A binder to this site on the DUF2007 domain-containing protein from Actinomycetota faces a mixed chemical problem. The surface combines strands and loops, with acidic side chains and backbone polar groups lying among aromatic and aliphatic residues. Covering the nonpolar parts strips water from their polar neighbours, which then need new partners.

Target sequence: MPWPRFRKPAPKEDPDVSVDDPRLDGWETVSTFEDRATAVAWRDRLRELGVAASCVADRPLDRFGRGDVYLVVPPDQWSRANEIVENLE

Starting nanobody (VHH): QVQLVESGGGVVQPGRSLRLSCAASGFTSSIIRMGWYRQAPGKQRELVASILGSSGYTNYADSVKGRFTISRDNSKNTMYLQMNSLKPEDTAVYYCATDTSPTRREYRYWGQGTQVTVSS

Backbone model:
Amino acid sequence: MPWPRFRKPAPKEDPDVSVDDPRLDGWETVSTFEDRATAVAWRDRLRELGVAASCVADRPLDRFGRGDVYLVVPPDQWSRANEIVENLE
Amino acid sequence: QVQLVESGGGVVQPGRSLRLSCAASGFTSSIIRMGWYRQAPGKQRELVASILGSSGYTNYADSVKGRFTISRDNSKNTMYLQMNSLKPEDTAVYYCATDTSPTRREYRYWGQGTQVTVSS
Repeated sequence: MPWPRFRKPAPKEDPDVSVDDPRLDGWETVSTFEDRATAVAWRDRLRELGVAASCVADRPLDRFGRGDVYLVVPPDQWSRANEIVENLE
Repeated sequence: QVQLVESGGGVVQPGRSLRLSCAASGFTSSIIRMGWYRQAPGKQRELVASILGSSGYTNYADSVKGRFTISRDNSKNTMYLQMNSLKPEDTAVYYCATDTSPTRREYRYWGQGTQVTVSS
């Protein structure tokens, strides 16, 4: 069986934006962004305030970090997360 | 209560068009995934078209590409399926489905379905 003779590492996984992470199944969207940096900043802010927040995307973002990025939280933390986001905008 | 209501189904001749509507109500969080599924008698339910995210990225089953168009009106929490050049093979119950999570494998919320019949 021939091996793939050369294989660059898979395109870099974004350590901060998951595309298909089953551990996040069923997490609810609290906000949507069109760029990586803004979404990650909000995730970190929510985490500082005790909310288990993550950033996810339907597809890999482009090389500039552009694309739909969802800020997601566990369903039981959604109301608190939403209040934080609305009050800090 | 969360509710999805489909409308616009009917009986049409091949080559004609129909427009399905799905009105969503009772959601407290944002709907970010919307889609149409269909199920013909004796067959498994299949995705027909979906529209995702704030960007409105669309996907279509190969069998309907170029003939069907999904769209939505965010101000009305309503999505549409324009079905042109209908074929007998499009005969099915069409279901509206939505989700507020981008990570769920199966959509969480489903309508009761509307019948589309394409026959001469």

All structures and binding effects described here are computed predictions, not experimental findings. Residues are numbered sequentially along each chain rather than by an antibody scheme. Each nanobody mutant is compared with the parent, meaning the best design up to that point.

## P102→R

Binder P102, in CDR3, rests against target V56, Y70 and V72. The P102→R form is predicted to perform worse than the parent. The mutant cannot be placed reliably on the target, so its contacts are unknown. A long, charged side chain is probably a poor substitute for a compact ring on this largely nonpolar patch.

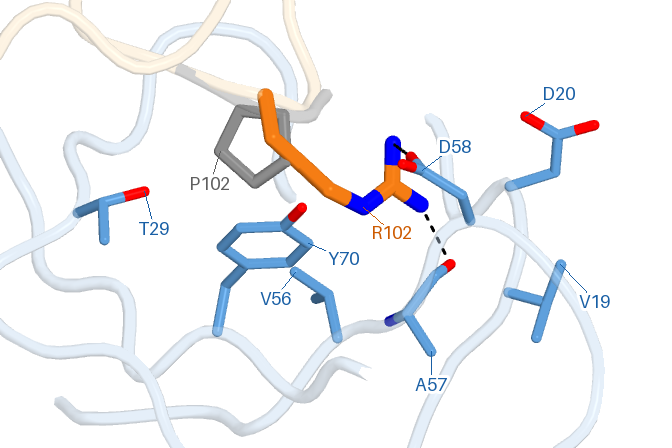
P102→R, with the old side chain in gray, the new one in orange, and target residues including V56, D58 and Y70 in blue. Here and below, any dashes link polar atoms that lie close in one sampled model; some don't hold up in repeat predictions, and the text doesn't count them.

## S29→K

Binder S29, in CDR1, lies against target W78. With S29→K in place, the binder is expected to bind better, and the mutant becomes the parent. Lysine keeps the W78 contact and also reaches target E28. Its methylene chain may suit the indole ring while its charge complements the glutamate, although no salt bridge is modelled.

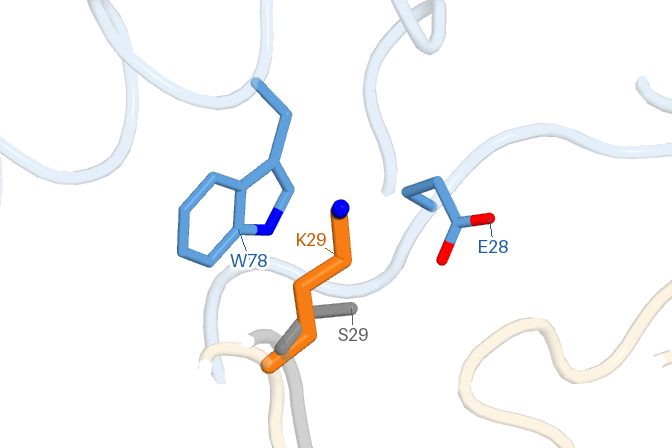
S29→K beside target E28 and W78.

## T28→V/R104→Y

Binder T28, in CDR1, only grazes target W78, whereas R104, in CDR3, lies on target G26 and forms a salt bridge with E28. The predicted effect of T28→V/R104→Y on binding is strongly negative. No dependable pose emerges. Loss of the salt bridge is the likelier cause, but the two substitutions cannot be separated here.

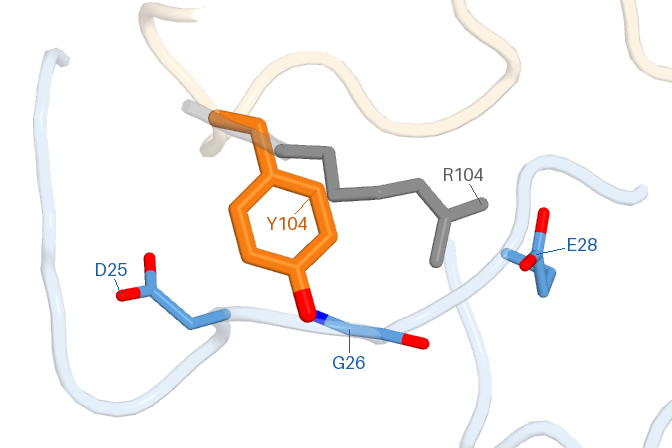
R104→Y with target D25, G26 and E28.

## R104→K

R104→K keeps the positive charge of the binder arginine that contacts target G26 and E28. In the model, this binder underperforms the parent. The lysine lies against target D20 instead, while binder R108 takes up E28 and binder R105 meets target D25. Binder T100 and T103 lose hydrogen bonds to the backbone of target T29 and L24, respectively. Charge alone is apparently not enough to hold CDR3 in register.

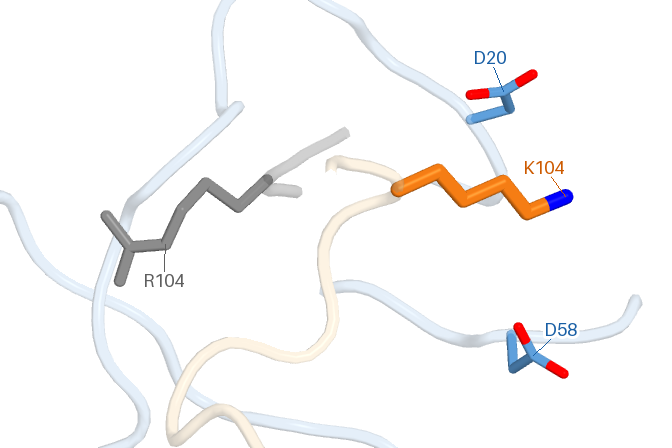
R104→K near target D20 and D58, with the old binder laid onto the new pose.

## I32→V

Binder I32, in CDR1, sits against target T29 and Y70. The I32→V form is predicted to perform far better than the parent and replaces it. Valine touches the same two residues, so the contacts do not explain the gain. One possibility is that removing a methylene group lets the binder settle more closely onto the target's strands.

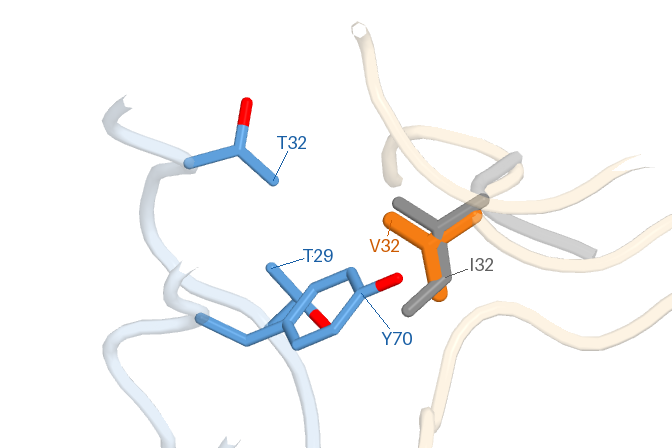
I32→V with target T29, T32 and Y70.

## S55→R

Binder S55, in CDR2, hydrogen-bonds to target D68 through both backbone and hydroxyl. With S55→R in place, the binder is expected to bind far worse. Arginine keeps the backbone bond but merely leans on D68, without a salt bridge, and binder S54 loses a hydrogen bond that it makes to target E34 in the parent. A short, well-placed hydroxyl seems to serve this aspartate better than an opposite charge does.

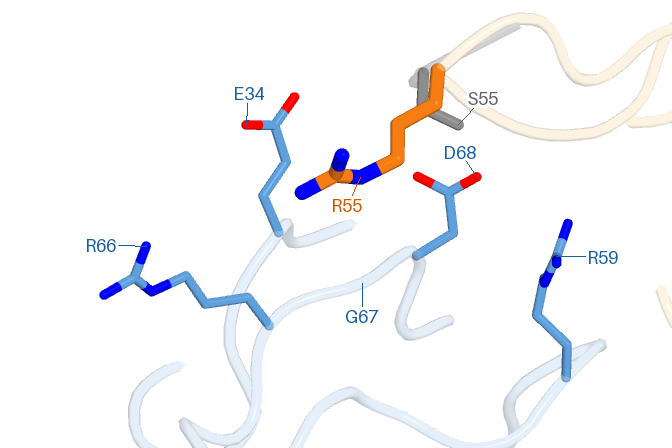
S55→R among target residues including E34, R59 and D68.

## K29→F

Binder K29 spans target E28 and W78. The computed effect of K29→F on binding is strongly negative. The mutant has no trustworthy pose to inspect. Although phenylalanine could in principle stack on tryptophan, it lacks the flexibility and charge that probably let lysine accommodate the glutamate as well.

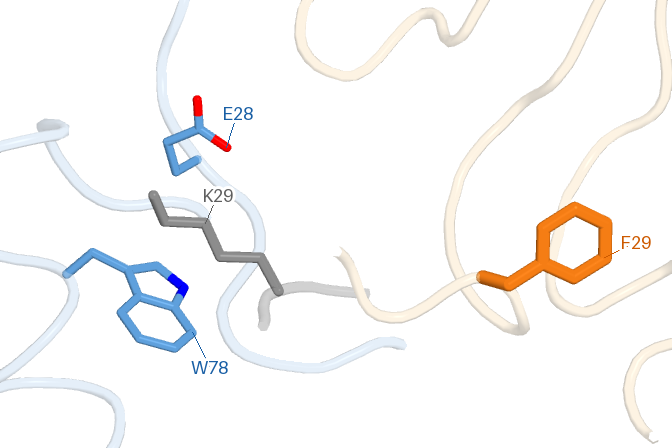
K29→F beside target E28 and W78, with the mutant laid onto the parent's pose.

## S101→G

Binder S101, in CDR3, contacts target G26 and hydrogen-bonds to the backbone of W27. The binder with S101→G is predicted to underperform the parent by a wide margin. Glycine only brushes target W27, E28 and T29. Removing the side chain removes the hydrogen bond, and may also make the loop more costly to order.

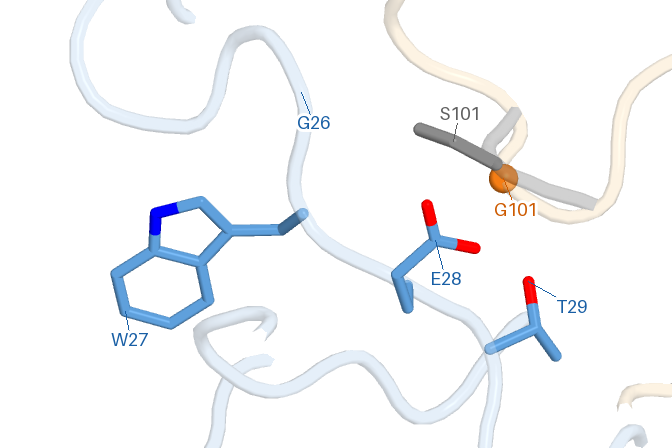
S101→G with target G26, W27, E28 and T29.

## T100→V/T103→D

In CDR3, binder T100 hydrogen-bonds to target E28 and pairs its backbone with T29. Binder T103 bonds to the backbone of target L24, G26 and W27 and touches L24, D25 and V56. The T100→V/T103→D form is modelled as performing far worse than the parent. Its placement is uncertain, and either substitution could be responsible: valine removes a hydroxyl, while aspartate brings negative charge toward backbone carbonyls and target D25.

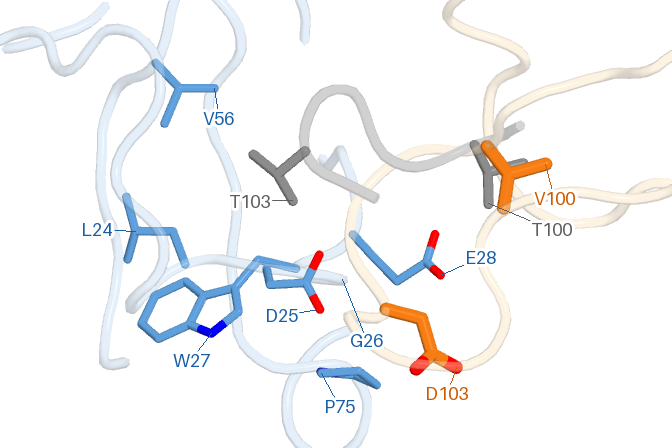
T100→V/T103→D laid onto the parent's pose, with target residues including L24 to E28 and V56.

## S55→G/Y57→R

In CDR2, binder S55 bonds to target D68, and binder Y57 lies against target R59. With S55→G/Y57→R in place, predicted binding is far weaker. The new arginine forms a salt bridge with target D58, and binder L52 meets target Y70, but the glycine holds no lasting contact. Binder S54 loses its bonds to target E34 and D68, and binder T103 its packing against target L24. The new ion pair apparently cannot repay these losses, whichever substitution causes them.

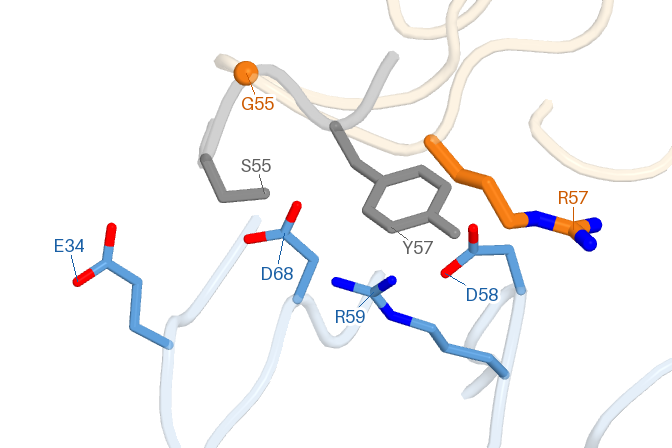
S55→G/Y57→R with target E34, D58, R59 and D68.

## T100→H/R104→H

Binder T100 and R104 both engage target E28, and also contact target T29 and G26, respectively. The predicted effect of T100→H/R104→H is strongly negative. H100 retains a backbone bond to T29 but loses the backbone pairing and the E28 bond. H104 stays on G26 and hydrogen-bonds to E28 and the target W27 backbone, without a salt bridge.

Among other shifts, binder K29 gains a salt bridge with target E28, while binder V32 leaves target T29 and binder G53 loses its bond to target Y70. The rings seem to unsettle the wider interface, though neither is tested alone.

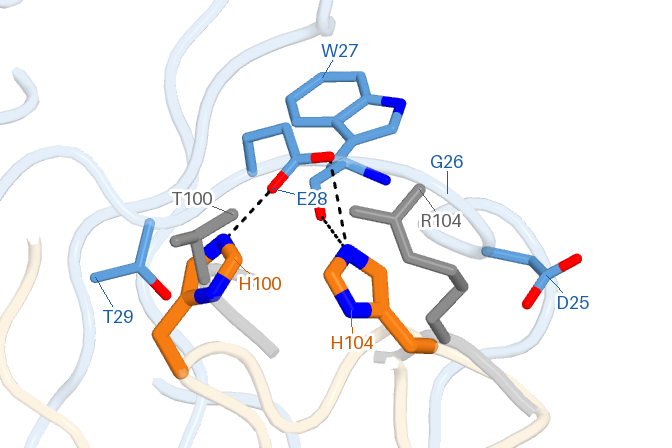
T100→H/R104→H along target D25 to T29.

## T100→L

T100→L changes only the binder threonine that bonds to target E28 and T29. This binder falls far short of the parent in the prediction. No reliable complex is obtained. Leucine is larger and has no hydroxyl; taken with the valine and histidine double mutants, this suggests a need for a small hydrogen-bonding side chain.

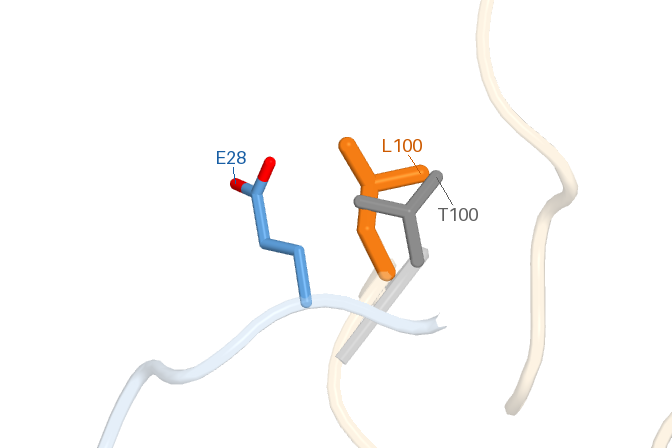
T100→L beside target E28.

## V32→I/S54→A

Binder V32 contacts target T29 and Y70, and binder S54, in CDR2, bonds to target E34 and D68. The V32→I/S54→A form is predicted to perform worse than the parent. Isoleucine keeps valine's partners, alanine scarcely reaches target T32 and D68, and binder G53 loses its backbone bond to Y70. Given the earlier comparison at binder position 32, isoleucine could account for the decline without any harm from alanine.

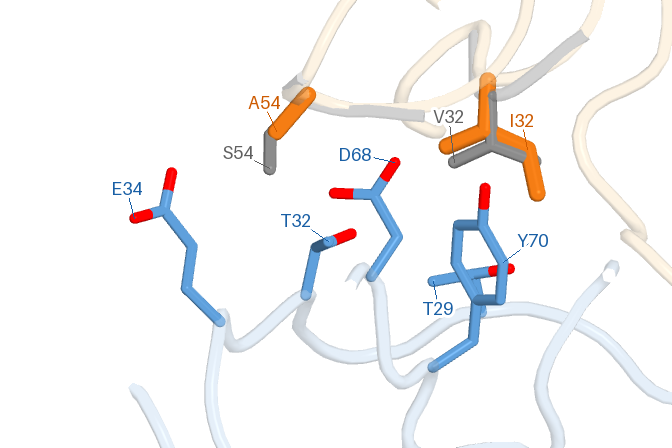
V32→I/S54→A with target T29, T32, E34, D68 and Y70.

## S54→D

S54→D puts a carboxylate where the binder serine bonds to target E34 and D68. With it in place, the binder is expected to bind about as well as before, and the parent is retained. Aspartate makes only a backbone hydrogen bond to D68. Tolerance of an acid so near two others suggests that the serine hydroxyl contributes little.

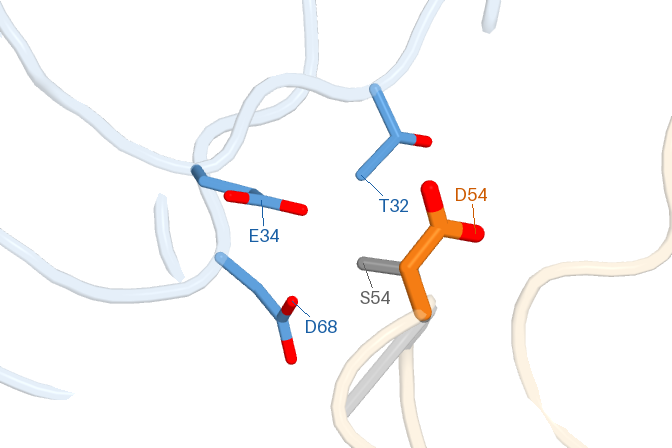
S54→D near target T32, E34 and D68.

## S30→K/S54→G

Binder S30, in CDR1, has no persistent target contact, while binder S54 bonds to target E34 and D68. The computed effect of S30→K/S54→G on binding is positive, and both substitutions are carried forward. Lysine lies against target V30 and S31, and glycine bonds to D68 through its backbone. A close approach between binder D99 and target E28, both negative, also disappears. Added packing, reduced repulsion or a freer CDR2 turn could each contribute, so neither substitution can take sole credit.

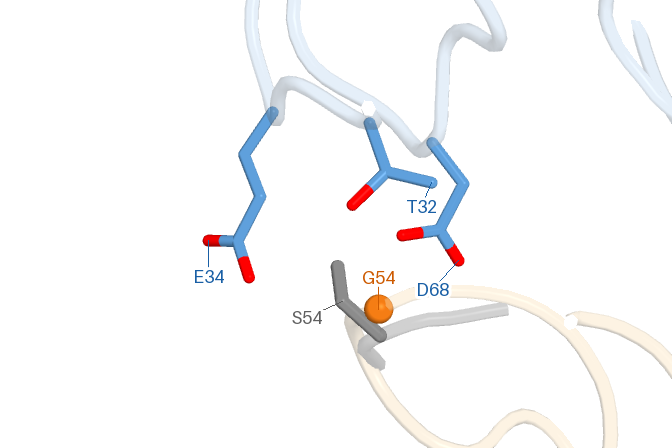
S54→G near target T32, E34 and D68.

## S55→Y/R104→Y

Binder S55 bonds to target D68, and binder R104 contacts target G26 and pairs with E28. The binder with S55→Y/R104→Y is predicted to underperform the parent severely. Y55 covers target E34, G67 and D68 but keeps only the backbone bond. Y104 contacts and hydrogen-bonds to G26 and E28, while the salt bridge passes to binder R108 and binder S101 loses its G26 contact. Aromatic surface seems a poor exchange for the original polar interactions, although the share of each tyrosine is unresolved.

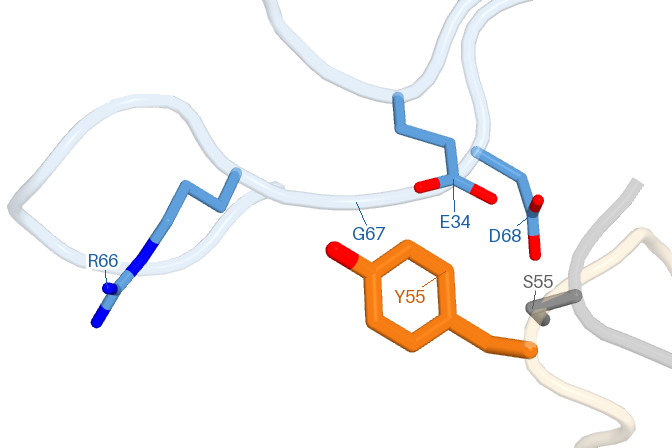
S55→Y with target E34, R66, G67 and D68.

## T103→K

Binder T103 bonds to the backbone of target L24, G26 and W27 and touches L24 and D25. The T103→K form is predicted to perform far worse than the parent. Lysine reaches the backbone of target V19 and contacts V56, while its own backbone pairs with G26. Despite new contacts with target D25 and D58, binder K30 leaves target V30 and S31, and binder G53 loses its bond to target Y70. The long side chain probably overshoots the loop that threonine fits, shifting the binder.

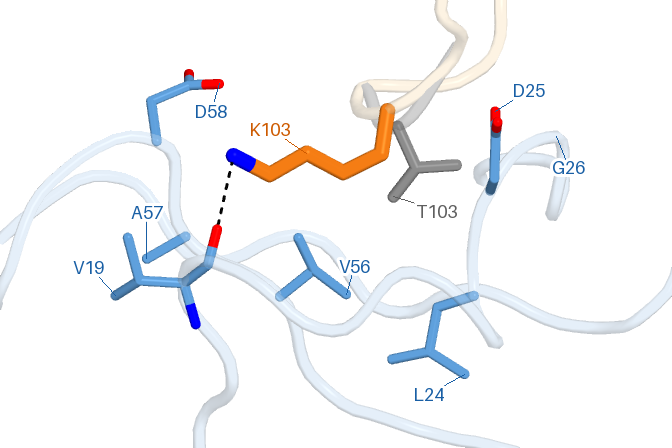
T103→K with target residues including V19, L24, G26 and V56.

## What the predictions favor

The best design carries S29→K/S30→K/I32→V/S54→G and is predicted to bind far better than the starting nanobody.

Its sequence: QVQLVESGGGVVQPGRSLRLSCAASGFTKKIVRMGWYRQAPGKQRELVASILGGSGYTNYADSVKGRFTISRDNSKNTMYLQMNSLKPEDTAVYYCATDTSPTRREYRYWGQGTQVTVSS

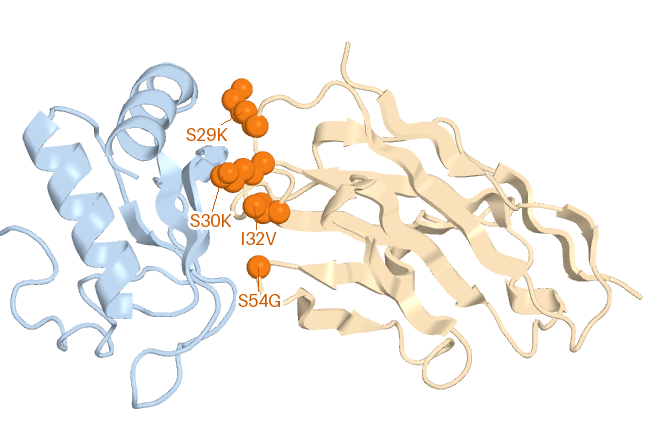
The whole final complex, with the target in pale blue, the binder in pale orange and the side chains that differ from the start as orange spheres.

In this confidently modelled interface, binder residues 100 to 104 follow the target from L24 to T29. The predictions favor small hydroxyl-bearing side chains at binder T100, S101 and T103, which satisfy target E28 and the nearby backbone. They also favor a compact proline at 102 over target V56, Y70 and V72, and arginine rather than lysine at 104 to pair with E28.

In CDR1, the preferences are valine over isoleucine at 32 and lysine at 29, against target E28 and W78. Lysine at 30 is supported only in combination with glycine at 54. In CDR2, position 54 appears tolerant, whereas serine is favored at 55 for its bonds to target D68. Binder Y57 remains against target R59, but is never varied alone.

The predictions argue against enlarging the small polar contact residues at 55, 100 and 103, stripping the side chain from 101, or placing phenylalanine at 29. Despite the site's acidity, added positive charge is favored only in CDR1 among the places tried, where it displaces no existing hydrogen bond to the target.